A nanobody against a bacterial MarR family protein, swap by swap

Lys81 is the residue to know first at this site: a positively charged side chain on a strand of the target, met in the starting design by two binder acids, Asp33 and Asp50. The target is a bacterial MarR family protein, from a family best known for regulating transcription. Around Lys81 lie more basic residues (Arg49, Arg51, Arg84), a nonpolar patch (Leu50, Val68, Ala69, Val72, Ile79) and one acid, Glu61. The binder is a nanobody, and both chains are numbered sequentially as shown. Structures and binding outcomes here were all computed; nothing was measured.

Target sequence: MSMTKLAGAKPSTAKVAGEESRTVASANWTFMTNHTHVLLSLYRQPDQRLRDVAVAVGITERMVQRVVAELVEANYLMITKQGRCNRYTVNANLQLRHPLEKHHKIGELLDLLSLDPGDDQA

Starting nanobody: EVKLVESGGGLVQPGGSLRLSCAASGSISNFDDIGWYRQTPGKQRDLVADIMSFGVTFYGDSVKGRFTISRDNTKNTVYLQMNSLKPEDTAVYYCYGEDSDDEEYWGQGTQVTVSS

Computed backbone of the complex, before any changes:
């Protein structure tokens, strides 16, 4: 019953970040922070485990836990129990935090980054 | 193999307080979630309180403001402080945990009875 049957849901992003054309000069960086990536992962899949978020984002589970704690403290993220599972809800109407960004809501950013062609029906 | 053992249940008058303890036979730092569920006869187990490994807590709606969960990693113990107890809080209280390998653990339960 080893239930490793999570059936090939291998989040490919963590290791396929090997951008072949990118010559590594100093550091491998991205435009979005870990906070954004963690929020995005939970926004797309609200009932996943933080271990799965860690794989998808490419950081340690301890780092995900810290990021989640900060997001909850700042009220961007709420955690509820659904049965025995954690469910994460993003407070999408909150403004972004940096003065350059504060005219926009976090939900606008997350919706933009959720570029999959599927129609989400809320 | 980790085992969870509850203690601290008993009979208490309405308005009173109890503190439940859940002792783990191994390190609770390996649990992503650990906390308490309760069950009355004929009903499903309801969430009472849960604390995540990084300290985030949450509570069932009927106990918010009255119950407080905490953990002591050095003693591998989770506590539930229950204040302002009501007859509706009468139930068997189970310790529950889920470790980093997604294994679930349940204690055997401790009875809490709130009655005059």
């Amino acid at each position: 019953m080893s239930m490793t049957k999570l059936a090939g849901a291998k989040p490919s992003t963590a290791k396929v970040a090997g951008e072949e054309s990118r010559t590594v000069a100093s550091a491998n960086w991205t435009f979005m922070t870990n906070h954004t990536h963690v929020l995005l992962s939970l926004y797309r899949q609200p009932d996943q485990r933080l271990r799965d978020v860690a794989v998808a984002v490419g950081i340690t589970e301890r780092m995900v836990q810290r990021v989640v704690a900060e997001l909850v403290e700042a009220n961007y993220l709420m955690i509820t129990k659904q049965g025995r599972c954690n469910r994460y809800t993003v407070n999408a109407n909150l403004q972004l935090r940096h003065p350059l960004e504060k005219h926009h809501k976090i939900g606008e950013l997350l919706d933009l980054l959720s570029l999959d062609p599927g129609d989400d029906q809320a | 193999e980790v085992k969870l053992v509850e203690s601290g249940g008993g009979l208490v008058q309405p308005g009173g307080s109890l503190r439940l303890s859940c002792a783990a036979s191994g390190s609770i730092s390996n649990f992503d979630d650990i906390g308490w569920y309760r069950q009355t006869p004929g009903k499903q187990r309801d969430l009472v309180a849960d604390i995540m490994s990084f300290g985030v807590t949450f509570y069932g709606d009927s106990v918010k403001g009255r119950f407080t969960i905490s953990r002591d990693n050095t003693k591998n113990t989770v506590y539930l402080q229950m204040n302002s107890l009501k007859p509706e809080d009468t139930a068997v209280y189970y310790c529950y945990g889920e470790d980093s390998d997604d294994e679930e653990y349940w204690g055997q339960g401790t009875q809490v009875t709130v009655s005059s």

In the starting model, the binder's CDR2 covered the nonpolar patch with Phe54 and Phe58, while its CDR3 set acids against the target's arginines.

Trial 1 paired F54K, in CDR2, with E104D, in CDR3. With both swaps in place, predicted binding to the target was weaker than for the running best, which stayed as it was. Phe54 had packed on the target's Leu50, Gln65, Val68 and Ala69, and Glu104 had formed a salt bridge with Arg84. Neither new side chain could be placed reliably. A charged lysine probably suits that largely nonpolar patch poorly.

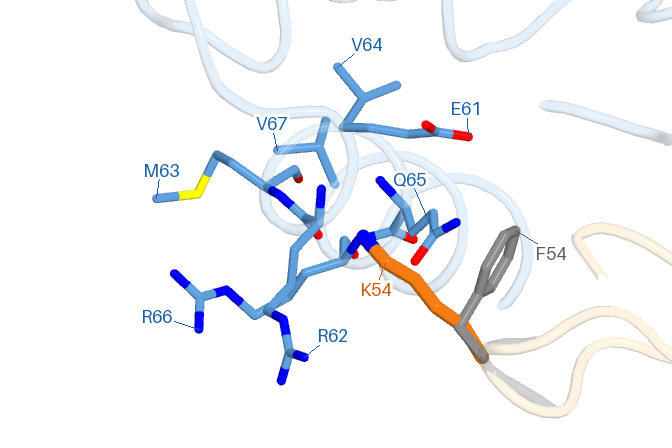
F54K laid onto the earlier design's pose, near the target's Glu61 and Gln65, with the old side chain gray, the new one orange and the target blue. The close-ups each come from a single predicted structure, whose polar contacts are dashed; only those that persist from model to model count as bonds in the text.

Trial 2 combined F58E in CDR2 with Y96W in CDR3. The double variant binds the target worse, probably, by this prediction, and was not carried forward. Phe58 had packed on the target's Ile79 and Lys81, and Tyr96 on Arg84. The modelled positions of the replacements were too uncertain to read. Glutamate might attract Lys81, but it likely gave up the nonpolar contact with Ile79.

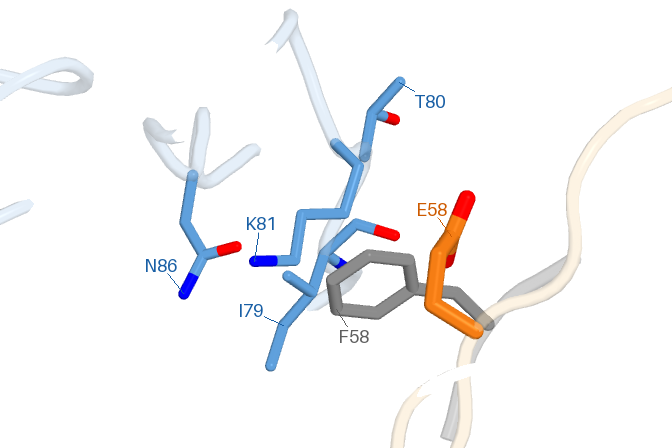
F58E beside the target's Ile79 and Lys81.

Trial 3 joined D33I in CDR1 to D102Y in CDR3. After these swaps, the binder was predicted to show a loss in affinity relative to the running best, so the design was left unchanged. Asp33 had held a salt bridge with the target's Lys81 and a hydrogen bond to Asn86; Asp102 had held a salt bridge with Arg49. No trustworthy contacts emerged for the new residues. Neither isoleucine nor tyrosine can replace an acid's charge, a plausible reason for the drop.

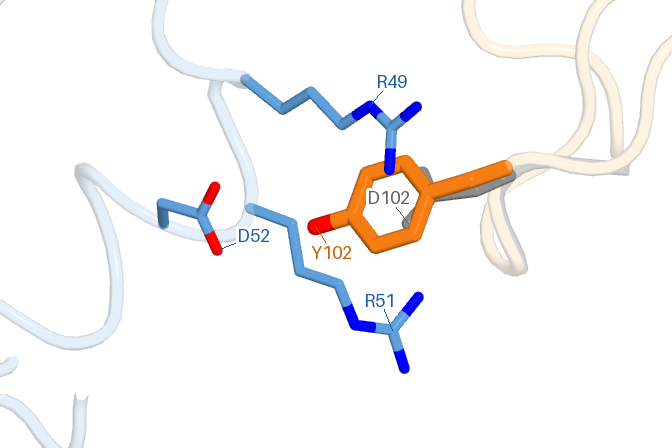
D102Y laid onto the earlier design's pose, near the target's Arg49 and Arg51.

Trial 4 put D33Q together with E104Y. Quick pass on the pair: it seems to hurt predicted binding, and the running best stood. The old acids had paired with the target's Lys81 and Arg84 respectively. The model left both replacements poorly defined. Glutamine is polar but uncharged, so it could not restore the salt bridge to Lys81, which may have mattered.

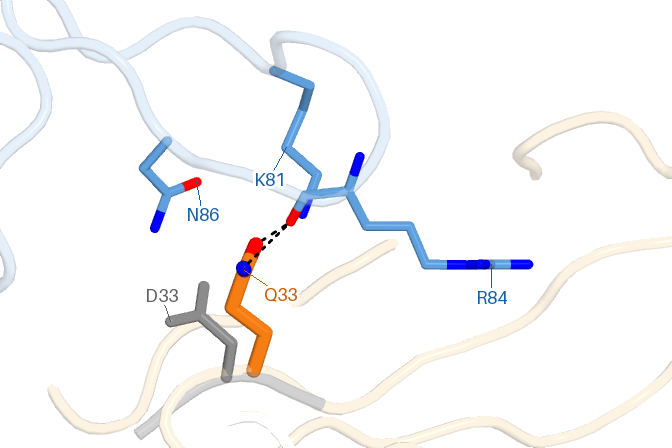
D33Q near the target's Lys81 and Asn86.

Trial 5 changed both acids facing Lys81, with D33F in CDR1 and D50S in CDR2. Our calculations indicated that the pair disfavored complex formation with the target, and neither swap was kept. Asp33 and Asp50 had each formed a salt bridge with Lys81. The new side chains had no dependable placement, but phenylalanine and serine are both uncharged, so the lysine probably lost its partners.

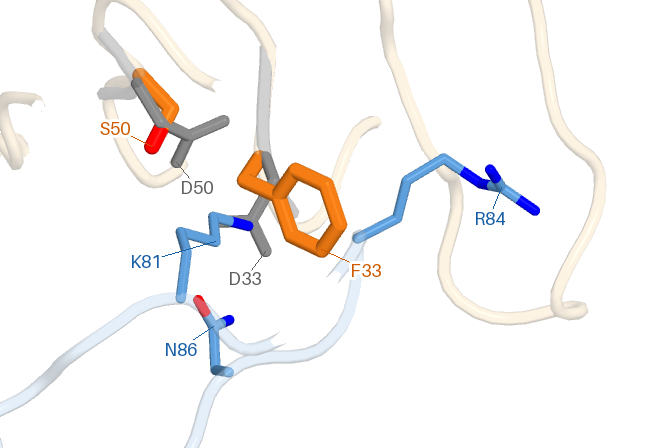
D33F and D50S laid onto the earlier design's pose, near the target's Lys81 and Asn86.

Trial 6 tested D50E alone. With it in place, predicted binding was about the same as for the running best, which was retained. Glu50 kept the salt bridge with the target's Lys81, while Asp33 lost its own. Keeping a negative charge at position 50 may explain why little changed overall.

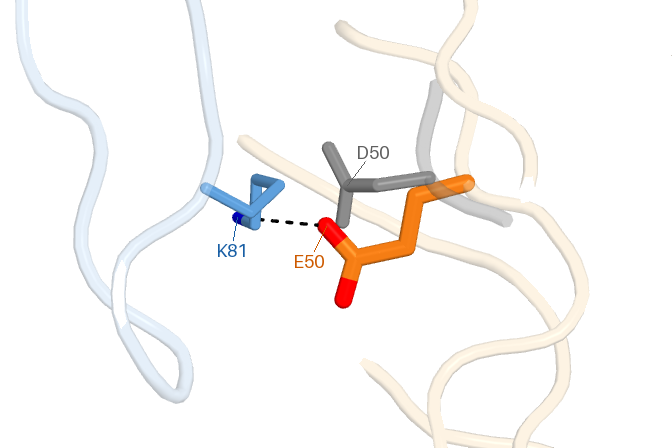
D50E facing the target's Lys81.

Trial 7 coupled F54L in CDR2 with D102I in CDR3. The variant binds the target about equally, probably, in the model's estimate, and the design did not change. Phe54 had covered the nonpolar patch and Asp102 had paired with the target's Arg49; neither substitute was placed with confidence. Leucine at least stays nonpolar, which may have softened the loss of the ring.

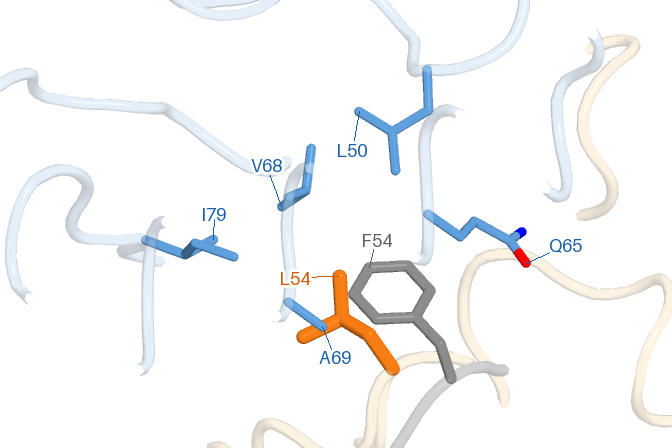
F54L over the target's Leu50, Gln65, Val68 and Ala69.

Trial 8 brought together D33H in CDR1 and E98K in CDR3. After the swaps, the binder was predicted to show parity in affinity with the running best, which was kept. His33 held the hydrogen bond to the target's Asn86 but not the salt bridge with Lys81. Glu98 had paired with Arg49; Lys98 made only slight contact with Arg84. Phe54 also came to pack on Ile79, a gain that may have offset part of what was lost.

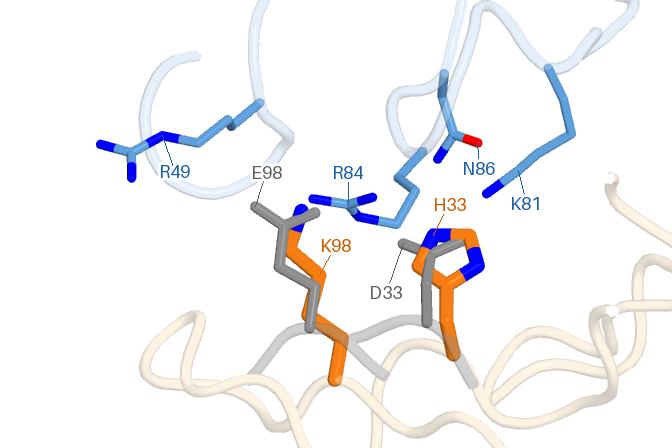
D33H and E98K near the target's Lys81, Arg84 and Asn86.

Trial 9 paired F54M in CDR2 with D102W in CDR3. Quick pass on the pair: it seems to help predicted binding, and both swaps were carried forward. Met54 packed on the target's Gln65 and Ala69, a smaller set than Phe54 had reached. Trp102 gave up the salt bridge with Arg49 but packed on Arg49 and Cys85. Nearby, Met52 gained packing on Ile79 and Asn86, while Leu47 lost Lys81 and Glu98 lost its salt bridge with Arg49. The broad aromatic surface of tryptophan may have contributed, though the two swaps were not separated.

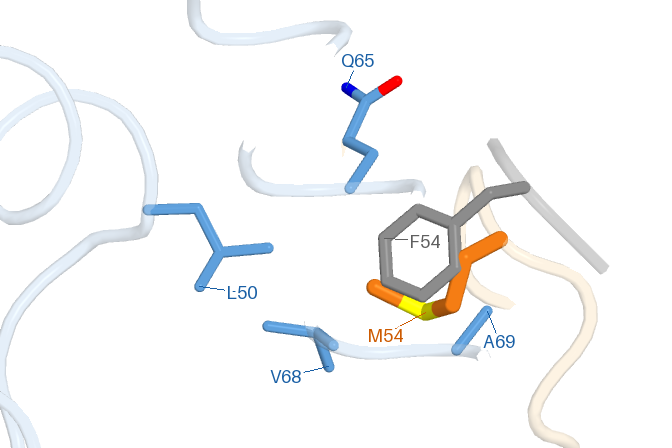
F54M over the target's Leu50, Gln65, Val68 and Ala69.

Trial 10 added Y96W and S100R, both in CDR3. Our calculations indicated that the pair favored complex formation with the target, and this became the running best. Trp96 still packed on the target's Arg84, as Tyr96 had. Ser100 had hydrogen-bonded to Arg49 and Arg51; Arg100 instead formed a salt bridge with Glu61 and packed on Arg51 despite their like charges. The new pairing with the site's lone acid is a likely contributor, but the swaps were tested only together.

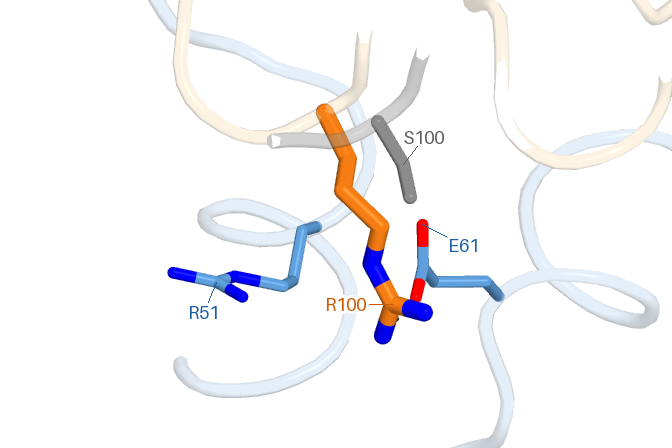
S100R near the target's Arg51 and Glu61.

Trial 11 replaced neighbors in CDR3, with R100W and D101Q. With both in place, predicted binding was far weaker than for the running best, which remained. Arg100 had paired with the target's Glu61, and Asp101 with Arg51. Neither replacement settled into a reliable position, and neither carries a charge, so losing two salt bridges is a reasonable explanation.

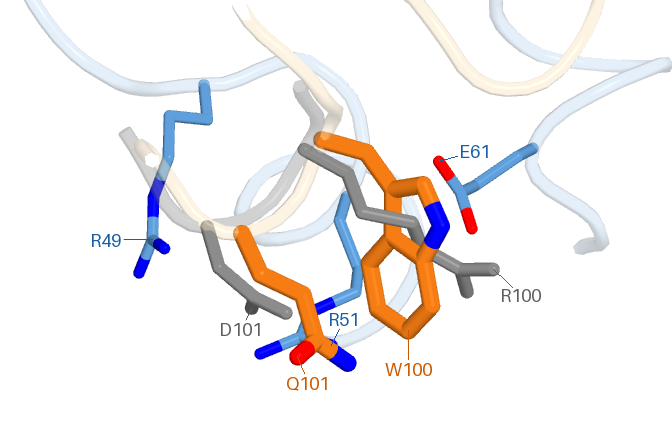
R100W and D101Q laid onto the earlier design's pose, near the target's Arg51 and Glu61.

Trial 12 tried V56Y, in CDR2, by itself. The variant binds the target worse, probably, as predicted, and valine was retained. Val56 had packed on the target's Ile79; Tyr56 kept that contact and added Val72, and the backbone of Arg100 gained a hydrogen bond to Arg51. These contacts do not explain the decline.

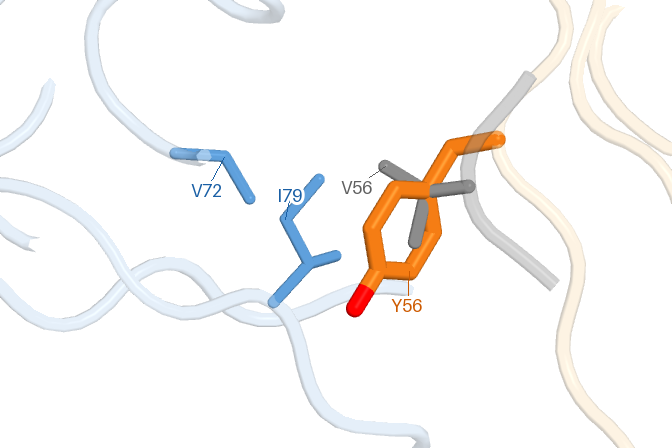
V56Y near the target's Val72 and Ile79.

Trial 13 cut back two CDR2 side chains with S53G and F58A. After the swaps, the binder was predicted to show a large loss in affinity relative to the running best, and both were dropped. Ser53 had hydrogen-bonded to and packed on the target's Gln65, while Phe58 had packed on Ile79, Thr80 and Lys81. The smaller residues had no clear modelled contacts, and they probably left too little side chain to cover that surface.

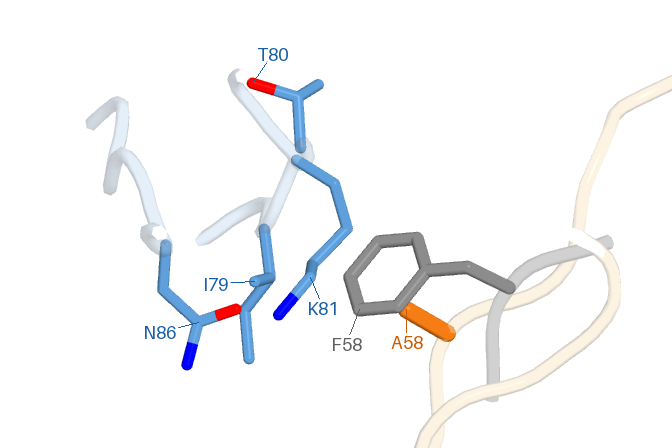
F58A near the target's Ile79, Thr80 and Lys81.

Trial 14 made E98K alone, now in the background carrying Met54, Trp96, Arg100 and Trp102. Quick pass on E98K: it seems to help predicted binding by a large margin, and it was carried forward. Glu98 had been almost idle, just brushing the target's Arg84. The side chain of Lys98 hydrogen-bonded to Arg84's backbone. Trp102 also gained packing on Gln48, while Arg100 lost its packing on Arg51. The new hydrogen bond probably helped, but these contacts hardly account for so large a gain.

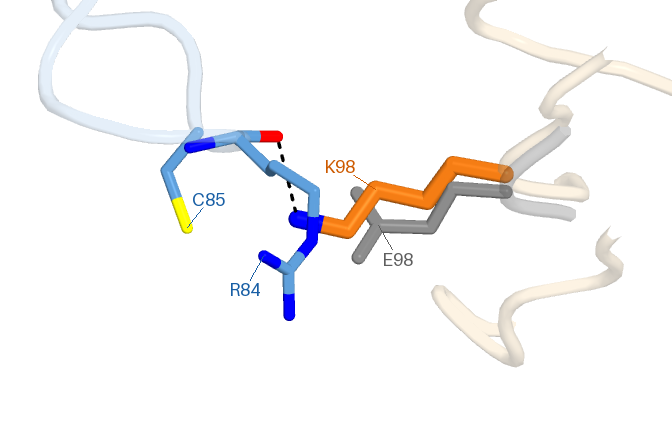
E98K near the target's Arg84 and Cys85.

Trial 15 combined F58S in CDR2 with W96Q in CDR3. Our calculations indicated that the pair strongly disfavored complex formation with the target, so the running best held. Phe58 had packed on the target's Ile79, Thr80 and Lys81, and Trp96 on Arg84. The substitutes could not be located with confidence. Both swaps removed an aromatic ring, which likely cost packing.

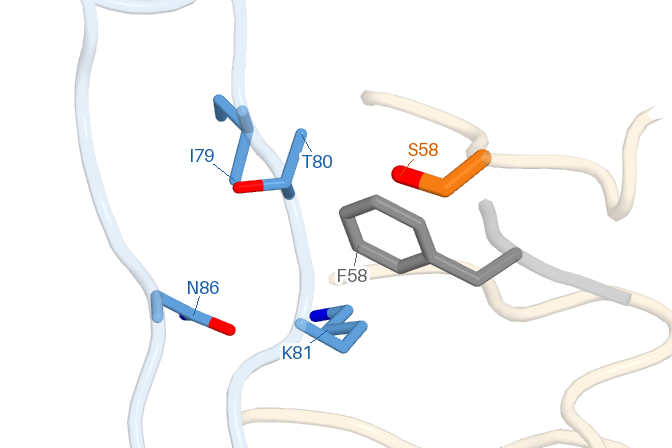
F58S near the target's Ile79, Thr80 and Lys81.

Trial 16 changed the recently gained lysine, with K98Y. With it in place, predicted binding was weaker than for the running best, and lysine stayed. Tyr98 packed on the target's Cys85 but no longer made the hydrogen bond to Arg84's backbone, a loss that the new packing may not have repaid.

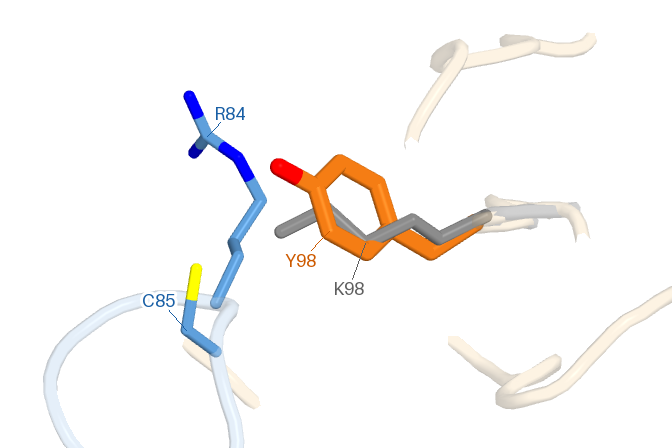
K98Y, with the old binder laid onto the new pose, near the target's Arg84 and Cys85.

The overall best was therefore the design from trial 14, differing from the start by F54M, Y96W, E98K, S100R and D102W. It was predicted to bind far more strongly than the starting nanobody.

Final nanobody: EVKLVESGGGLVQPGGSLRLSCAASGSISNFDDIGWYRQTPGKQRDLVADIMSMGVTFYGDSVKGRFTISRDNTKNTVYLQMNSLKPEDTAVYYCWGKDRDWEEYWGQGTQVTVSS

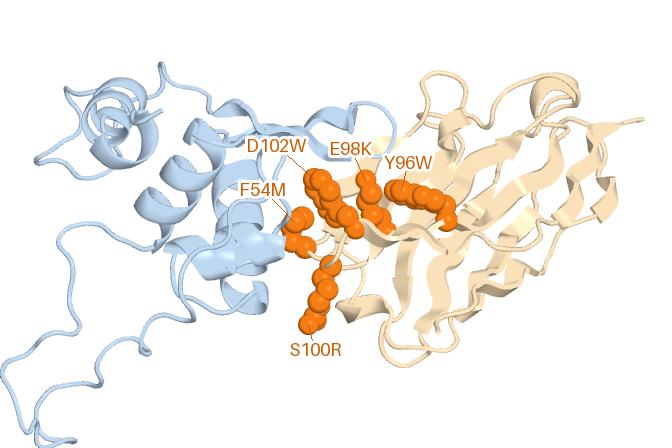
The whole final complex, with the target pale blue, the binder pale orange and the side chains that differ from the start shown as orange spheres.

What this target wants, as far as the predictions go, is a binder that matches charge around its edges and packs closely in the middle. Near Lys81, they favor acids at positions 33 and 50: glutamate served about as well as aspartate at 50, whereas uncharged swaps at 33 came only in pairs, usually with a predicted loss. At 58 they favor phenylalanine; glutamate, alanine and serine all accompanied losses, though always with a second swap. Position 54 appears to want a nonpolar side chain, with methionine in the best design and lysine a poor prospect. Valine is the better choice at 56, where tyrosine alone was predicted to weaken binding.

In CDR3, the best model uses tryptophan at 96 against Arg84 and at 102 against Gln48 and Arg49, although neither was tested alone. Lysine at 98 has the clearest support, since changing to it helped and changing away from it hurt. Arginine at 100 facing Glu61, and aspartate at 101 facing Arg51, look worth keeping; replacing both with uncharged residues carried a large predicted penalty, with the shares unresolved. Glu104, paired with Arg84, is also best left in place, on the weaker evidence of two paired trials. Above all, the predictions advise against trimming the aromatic packing or neutralizing several charged partners at once.